Engineer: The site on PilM from Enterovibrio mixes aromatic rings and prolines with positive charges and polar groups. A binder has to cover the greasy parts without burying a polar group that finds no partner. How does a 69-residue minibinder manage that?

The target sequence is: MFGQTTALGIEFGTHAVRAALIQKHGDTYRVNALVSEKYGGNSLTDALRLLKERLRKNIKAPWQWPSQQVLGVPQSKVVLKRIAVPTDLPENEQFIQVGMMLAESLGLPMDELLYDYRVLPNGEGVEVYACRKVTLKDSLDALSEAGFHLSVIELQAHALMRLHQHHSEKGEATGTELFVDISHERMQICLGDNLSDPFFRELPLPNESLGADSLLGRNRYAETLADTIQRQYQLAATQFPGKHVSNLMLSGEGLSDVDALHLEAHLSWHVETFNPLMTMSLTQKLVEGLDEPPSTWTTAIGLALRGMDDATVN

The starting binder is: MDLDKMTFKELKKYAADEFGGAFGSKEKLTEYIMYVMEDYLREQGINPDEDEEARRQFLKAFVKDQLAQ

A model of the two together, with the target as the first chain:
Amino acid sequence: MFGQTTALGIEFGTHAVRAALIQKHGDTYRVNALVSEKYGGNSLTDALRLLKERLRKNIKAPWQWPSQQVLGVPQSKVVLKRIAVPTDLPENEQFIQVGMMLAESLGLPMDELLYDYRVLPNGEGVEVYACRKVTLKDSLDALSEAGFHLSVIELQAHALMRLHQHHSEKGEATGTELFVDISHERMQICLGDNLSDPFFRELPLPNESLGADSLLGRNRYAETLADTIQRQYQLAATQFPGKHVSNLMLSGEGLSDVDALHLEAHLSWHVETFNPLMTMSLTQKLVEGLDEPPSTWTTAIGLALRGMDDATVN
Amino acid sequence: MDLDKMTFKELKKYAADEFGGAFGSKEKLTEYIMYVMEDYLREQGINPDEDEEARRQFLKAFVKDQLAQ
């Protein structure tokens, strides 16, 4: 079935919760809302209620509220495990066997875990992405209390790569990009747009003690960041021989601390800000109303795109 | 069909039967519309467990909107 579908992507940022409300129109996506609510002195539930109130202004009838609601989780809340399981089992049997082996490896009951996995190349088993249900309990309780009904919980790195893949499919990528999403505490490095064989790493930001308020401190921060990015690229290059990176695409809430010119100088790559809205339909009023740069919503938009995949499956 | 004369239970079954296939299944549509209905009514200060007429009016409006499309 083809028709109008909507999805909501929800990201807990460092200082604010962000949401993207996106609607599919044929082969294009329309951004209906980009909303953030600072936590401030409010409880998480209160911030989420305000967020929902603002999102609801963008729909006309209550049943237009999206059934597809996707929460992002950072890699820091997720355990990555490689497990040697047969990869030729039926999918439901494979999923269960992965869960049993994961539970054994972690010494935890299987029913206390949330997990998903991808099959590794060359029969090396699977790579499992798991977290304990208790790790998400406060966030899930607050969302439920605020009236949200999640359909999917997705790793934020996968959401980022999904959006990068969308941009590549729309001809907005040259194939020479390395993507780095920078928060206030951590960065997410992604090579390319291939969710089938992803390369991503979540790393702490370089040392804050370098004094980001000075020119020397900003230069040293940019040098350290460039070295980290290049080292991660070299690791990725062993996985993707023949792919040449000459462009660094930056996104995320923490870009104000990043000196793009110094990054260019140290990497010898072109550095620019990734604009997640370039392939989207939107109003001038929405753009003029943004209280953060477009790149800040990259993860929330990628999460909403995940909800679109589920909305088209019947 | 006279939606004004249908009970909440009849409207719920009618919606599932008529629109569940397009939504994915009768069960998925029912779960979704119950969630949205209860959330909307509570936001309006109405306890959906105690006000079947409010629930009926919501479903009637939903069905009417879907039939107009």
């Amino acid at each position: 079935m083809f028709g109008q579908t909507t999805a909501l992507g929800i990201e807990f940022g460092t200082h604010a919760v962000r949401a993207a409300l996106i609607q599919k129109h044929g082969d294009t996506y329309r951004v209906n809302a980009l909303v953030s609510e600072k936590y401030g002195g409010n409880s998480l539930t209160d911030a989420l209620r305000l967020l929902k109130e603002r999102l609801r202004k963008n729909i006309k009838a209550p049943w237009q509220w999206p059934s597809q609601q996707v929460l992002g989780v950072p890699q820091s809340k997720v355990v990555l495990k490689r497990i040697a399981v047969p990869t030729d089992l039926p999918e439901n049997e494979q999923f269960i066997q992965v869960g049993m082996m994961l539970a054994e490896s972690l010494g935890l009951p299987m029913d206390e875990l949330l997990y998903d996995y991808r099959v590794l190349p060359n029969g090396e088993g699977v790579e499992v992405y798991a977290c304990r249900k208790v790790t998400l309990k406060d966030s899930l309780d607050a969302l439920s209390e605020a009236g949200f009904h999640l359909s999917v919980i997705e790793l934020q790195a996968h959401a980022l790569m999904r959006l990068h893949q969308h941009h590549s499919e729309k001809g907005e990528a040259t194939g020479t990009e390395l993507f780095v999403d920078i928060s206030h505490e951590r960065m997410q490095i992604c090579l390319g747009d291939n969710l089938s064989d992803p390369f991503f790493r979540e790393l702490p930001l370089p040392n804050e003690s370098l004094g980001a308020d000075s020119l020397l401190g900003r230069n040293r921060y940019a040098e350290t960041l460039a070295d980290t990015i290049q080292r991660q690229y070299q690791l990725a290059a062993t996985q993707f021989p023949g792919k040449h990176v000459s462009n660094l695409m930056l996104s995320g809430e923490g870009l104000s601390d990043v000196d793009a010119l110094h990054l260019e100088a140290h990497l010898s790559w072109h550095v620019e800000t990734f604009n997640p809205l370039m392939t989207m339909s939107l109003t001038q009023k929405l753009v003029e109303g943004l209280d953060e740069p477009p790149s800040t919503w990259t993860t929330a938009i990628g999460l909403a795109l995940r909800g679109m995949d589920d909305a088209t499956v019947n | 069909m006279d939606l004004d004369k249908m009970t909440f239970k009849e409207l719920k079954k009618y919606a599932a039967d008529e629109f569940g296939g397009a939504f994915g299944s009768k069960e998925k549509l029912t779960e979704y519309i119950m969630y949205v209905m209860e959330d909307y009514l509570r936001e309006q200060g109405i306890n959906p467990d105690e006000d079947e007429e409010a629930r009926r009016q919501f479903l009637k409006a939903f069905v009417k909107d879907q039939l107009a499309q």

Analyst: It starts with helices 2 and 3 against the target's P62, W63 and W65, while binder D39 forms salt bridges with target K52 and R56, and binder E43 with R56. All structures and binding changes here come from computation, not measurement. Each mutant is compared with the parent, the best design so far.

Engineer: Binder A61, in helix 3, rests against target W63. Is A61F worth it?

Analyst: Probably not; binding is predicted to fall. The new ring only grazes W63, which suggests that it cannot settle into the space alanine occupies.

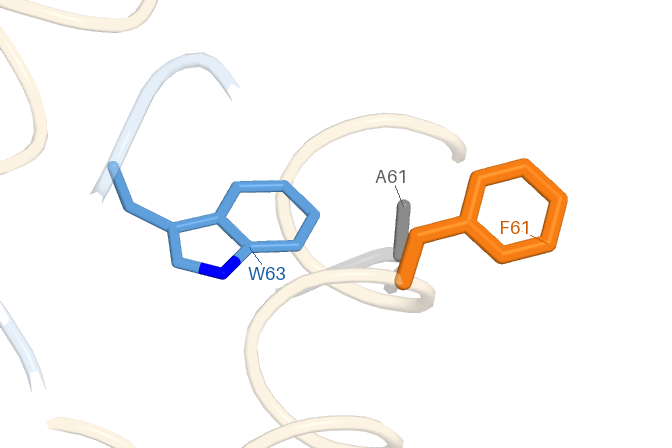
A61F is shown beside target W63, with the old side chain gray, the new one orange and the target blue. In every panel, a dashed line is a polar contact in that particular model; the discussion ignores those that don't recur across predictions.

Engineer: Binder F62 also lies against target W63. Is the effect of F62H on affinity positive, negative or null?

Analyst: Strongly negative, by prediction. No reliable bound arrangement emerges, so there are no new contacts to read. Histidine may be too polar for this spot beside the tryptophan.

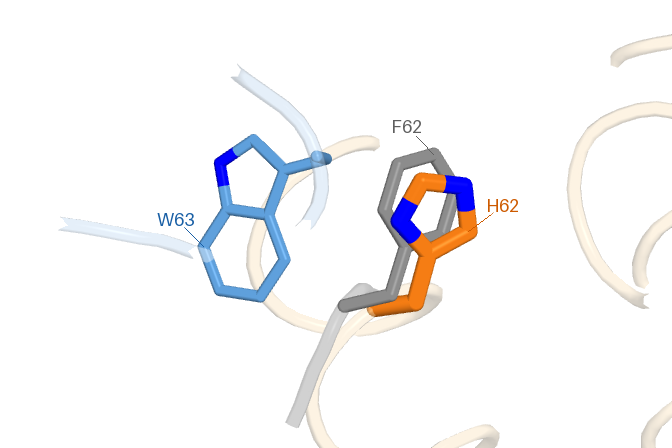
F62H is shown with target W63.

Engineer: Binder Y40, in helix 2, touches target P62. Does Y40F make the binder stick better?

Analyst: No, predicted binding stays roughly where it was, so the parent stands. Phenylalanine still meets P62, and the hydroxyl seems to add little.

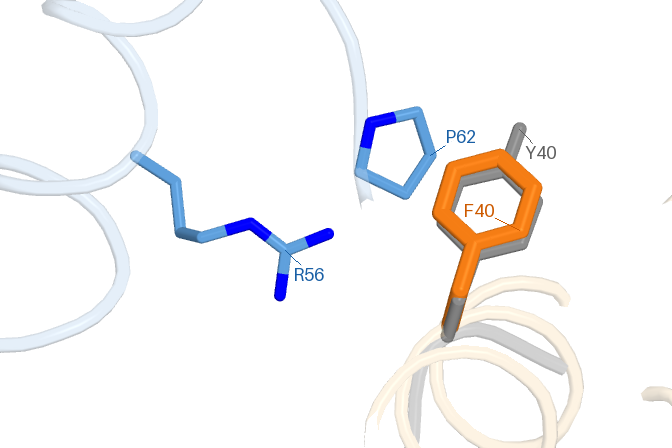
Y40F is shown with target R56 and P62.

Engineer: Binder F58, in helix 3, covers target P62 and W63. Is F58L an upgrade?

Analyst: No, a large predicted downgrade, and the binder cannot be placed with confidence. Leucine is hydrophobic too, but perhaps too small to span both rings.

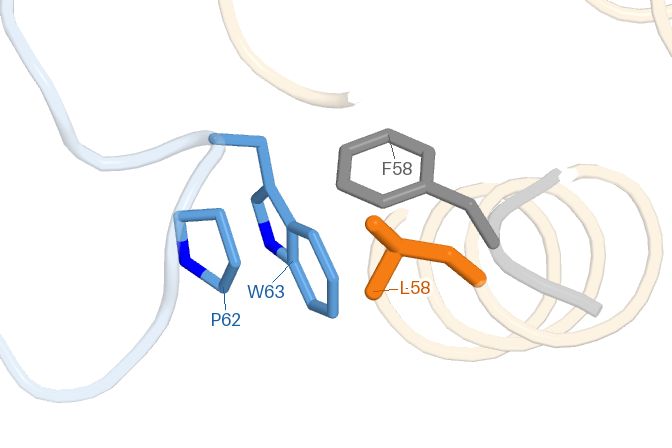
F58L is shown with target P62 and W63.

Engineer: Binder Y35, in helix 2, hydrogen-bonds to target W65, Q69 and the G147 backbone, and nestles against W65, F148 and H149. What happens with Y35W?

Analyst: Modelled binding gets weaker. Tryptophan contacts W65, G147, F148 and H149 but makes none of those hydrogen bonds. Packing apparently cannot replace a well-placed hydroxyl.

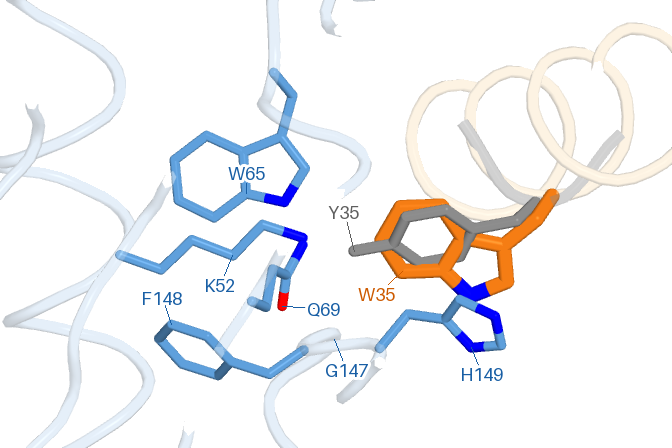
Y35W is shown with target K52, W65, Q69, G147, F148 and H149.

Engineer: Binder D65, in helix 3, both touches target W63 and hydrogen-bonds to it. Is D65M worth making?

Analyst: Probably not; binding is predicted to fall sharply, with no trustworthy pose. Aspartate can accept a hydrogen bond from the indole NH, and methionine is likely a poor substitute.

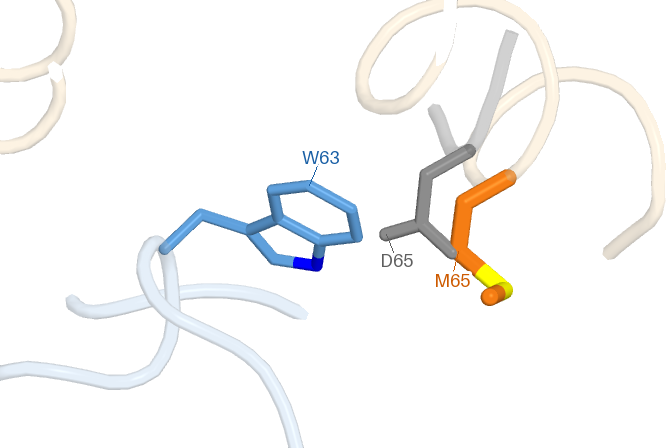
D65M is shown with target W63.

Engineer: Binder Y32, in helix 2, hydrogen-bonds to the backbone of target W63 and W65 and leans on S67. Is Y32F positive, negative or null for affinity?

Analyst: Positive in the prediction, and this mutant becomes the parent. F32 gives up the hydrogen bonds, keeps S67 and picks up target F2. Those bonds may not have repaid the cost of stripping water from the hydroxyl, while a less polar ring suits F2.

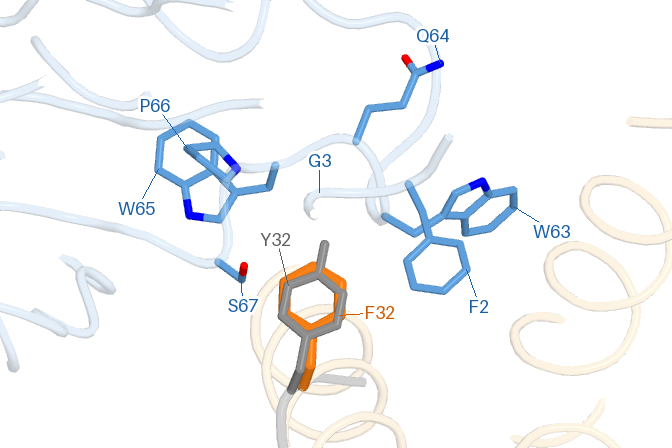
Y32F is shown with target F2, G3 and W63 through S67.

Engineer: With F32 in place, binder Y40 still touches target P62. Does Y40F help this parent stick better?

Analyst: No, computed binding is about level, and Y40 stays. The P62 contact persists and binder F32 gains one with target W63, to no clear benefit.

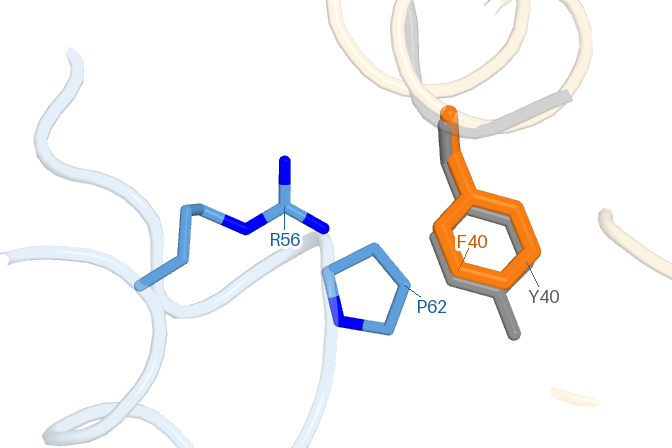
Y40F is shown in the F32 parent with target R56 and P62.

Engineer: Binder L29, in helix 2, sits against target F2. Is L29I an upgrade?

Analyst: No, a predicted downgrade. Isoleucine still reaches F2, and binder F32 adds target W65, so the contacts don't explain the loss. Branching close to the backbone may suit the helix less well.

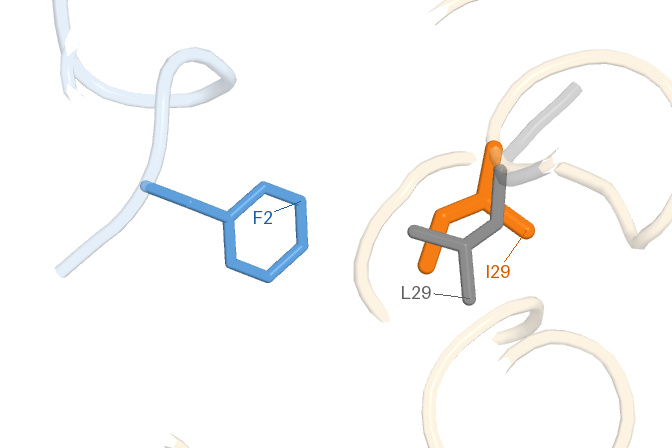
L29I is shown with target F2.

Engineer: Binder F32 contacts target F2 and S67. What happens if we go with F32W?

Analyst: Nothing really; expected binding is roughly unchanged, and F32 stays. Tryptophan keeps both contacts and adds target G3 and W63. There seems to be room for a larger ring, but no reward.

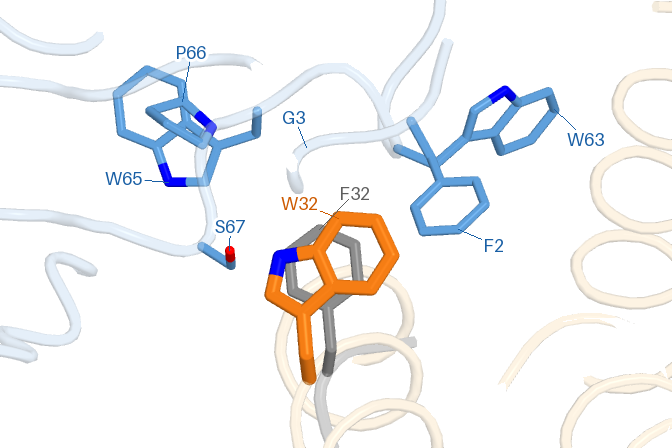
F32W is shown with target F2, G3, W63, W65, P66 and S67.

Engineer: In this parent, binder Y35 hydrogen-bonds to target W65, Q69 and the G147 backbone, and lies against W65 and H149. Is Y35W worth it here?

Analyst: Probably not; predicted binding drops again. Tryptophan keeps the packing against W65 and H149 and loses the hydrogen bonds, which again points to the hydroxyl.

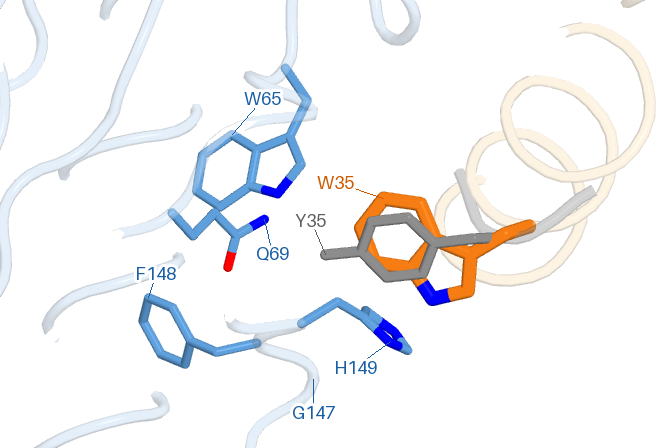
Y35W is shown in the F32 parent with target W65, Q69, G147, F148 and H149.

Engineer: Binder F62 now touches both target F2 and W63. Is the effect of F62N positive, negative or null?

Analyst: Negative, with a large predicted loss. Asparagine still contacts both, but the binder shifts on the target. A small polar amide probably sits badly between two aromatic side chains.

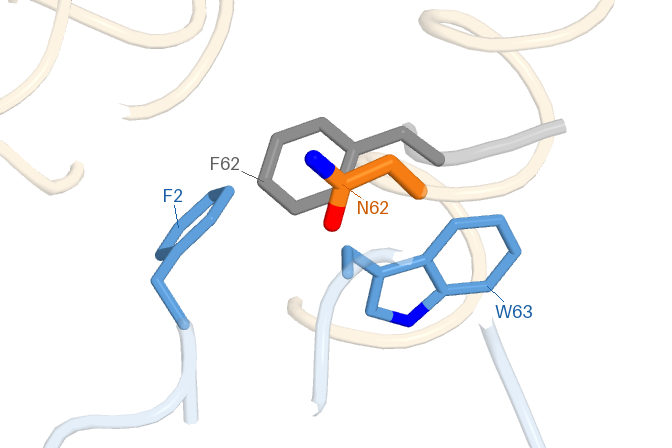
F62N is shown with target F2 and W63.

Engineer: At that same contact with target F2 and W63, does F62M make the binder stick better?

Analyst: Yes, it improves predicted binding, and F62M joins Y32F in the parent. Methionine has the same two partners, so contacts alone don't explain the gain. It is nonpolar, unlike histidine and asparagine, and may fit between the rings more easily than rigid phenylalanine.

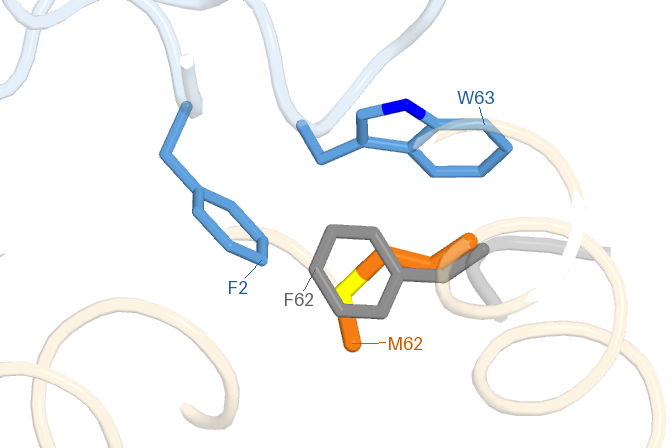
F62M is shown with target F2 and W63.

Engineer: Binder A61 still rests on target W63. Is A61V an upgrade?

Analyst: More of a sidegrade in the prediction, so A61 stays. Valine keeps W63. Binder F32 gains target W63 and W65, and binder Q66 gains target M1, while the backbone of binder A22 loses its hydrogen bond to target Q4. The position seems to tolerate a little more bulk, though not a phenyl ring.

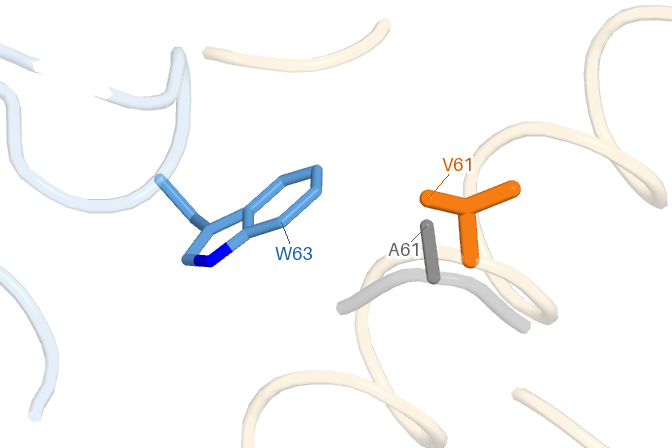
A61V is shown with target W63.

Engineer: Binder D65 retains its hydrogen bond and packing with target W63. What happens with D65I?

Analyst: Modelled binding gets much weaker. Isoleucine touches W63 without the hydrogen bond. Binder F32 and V36 gain contact with W63 and binder Q66 with target M1, but binder A61 loses W63 and binder A22 loses its bond to target Q4. As with methionine here, the likely problem is the missing carboxylate.

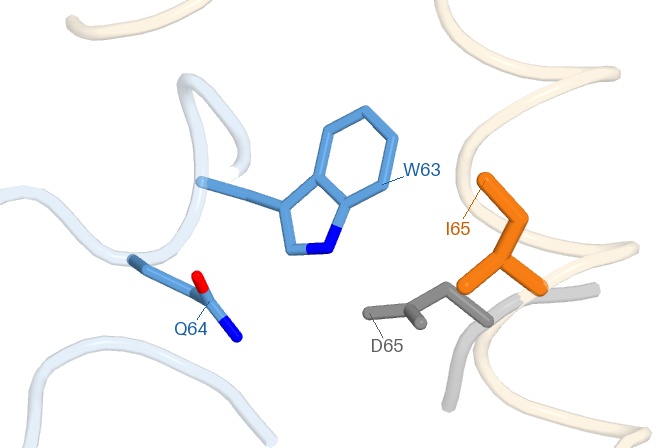
D65I is shown with target W63 and Q64.

Engineer: Binder Y35 now hydrogen-bonds to target W65, Q69 and the backbones of G147 and H149, with its ring against W65, F148 and H149. Is Y35H worth it?

Analyst: Probably not; a steep fall in binding is predicted. Histidine keeps only the packing against H149. Binder D39 loses its salt bridge to target R56 and gains a hydrogen bond to H149. Binder E43 gains a salt bridge to target K52, binder V36 meets target P62, and binder A22 loses its bond to target Q4. Histidine is probably too short to reach tyrosine's partners.

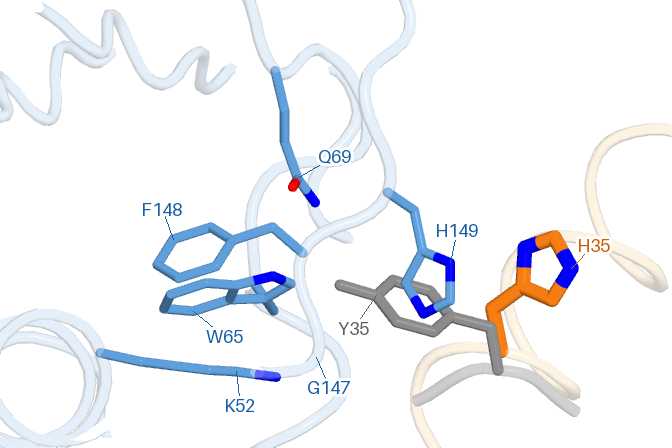
Y35H is shown with target K52, W65, Q69, G147, F148 and H149.

Engineer: Which design comes out best overall?

Analyst: Y32F/F62M, which is predicted to bind far better than the starting design and has a confidently modelled interface.

Its sequence is: MDLDKMTFKELKKYAADEFGGAFGSKEKLTEFIMYVMEDYLREQGINPDEDEEARRQFLKAMVKDQLAQ

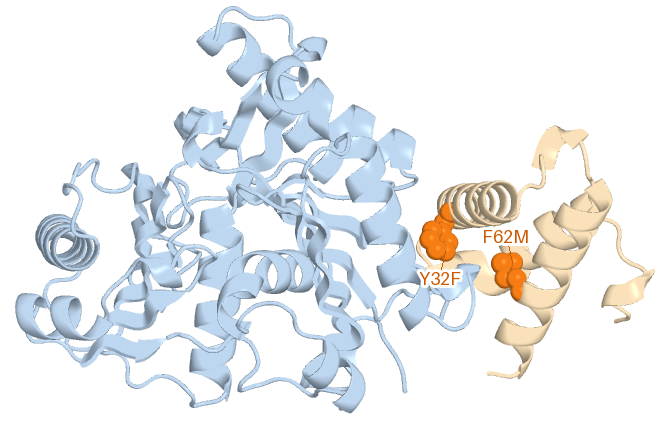
The whole final complex is shown with the target pale blue, the binder pale orange and the Y32F/F62M side chains as orange spheres.

Engineer: So what does this target want from a binder?

Analyst: The predictions favor a hydrophobic face with a few precisely placed polar groups. On the binder, that means tyrosine at 35 for the network around target W65 and Q69, aspartate at 65 for target W63, and phenylalanine at 58 across target P62 and W63. They favor an aromatic ring without a hydroxyl at 32 and flexible, nonpolar methionine at 62. Both meet target F2, as do binder F19, F23, L29 and Q66. Binder D39 and E43 pair with the target's positive patch at K52 and R56, though no mutation tests them.

The predictions argue against polar residues at 62, hydrophobic replacements at 65, tryptophan or histidine at 35, leucine at 58, isoleucine at 29 and a large ring at 61. Binder position 40 accepts tyrosine or phenylalanine alike, and extra contacts, as with tryptophan at 32 or valine at 61, do not by themselves improve predicted binding.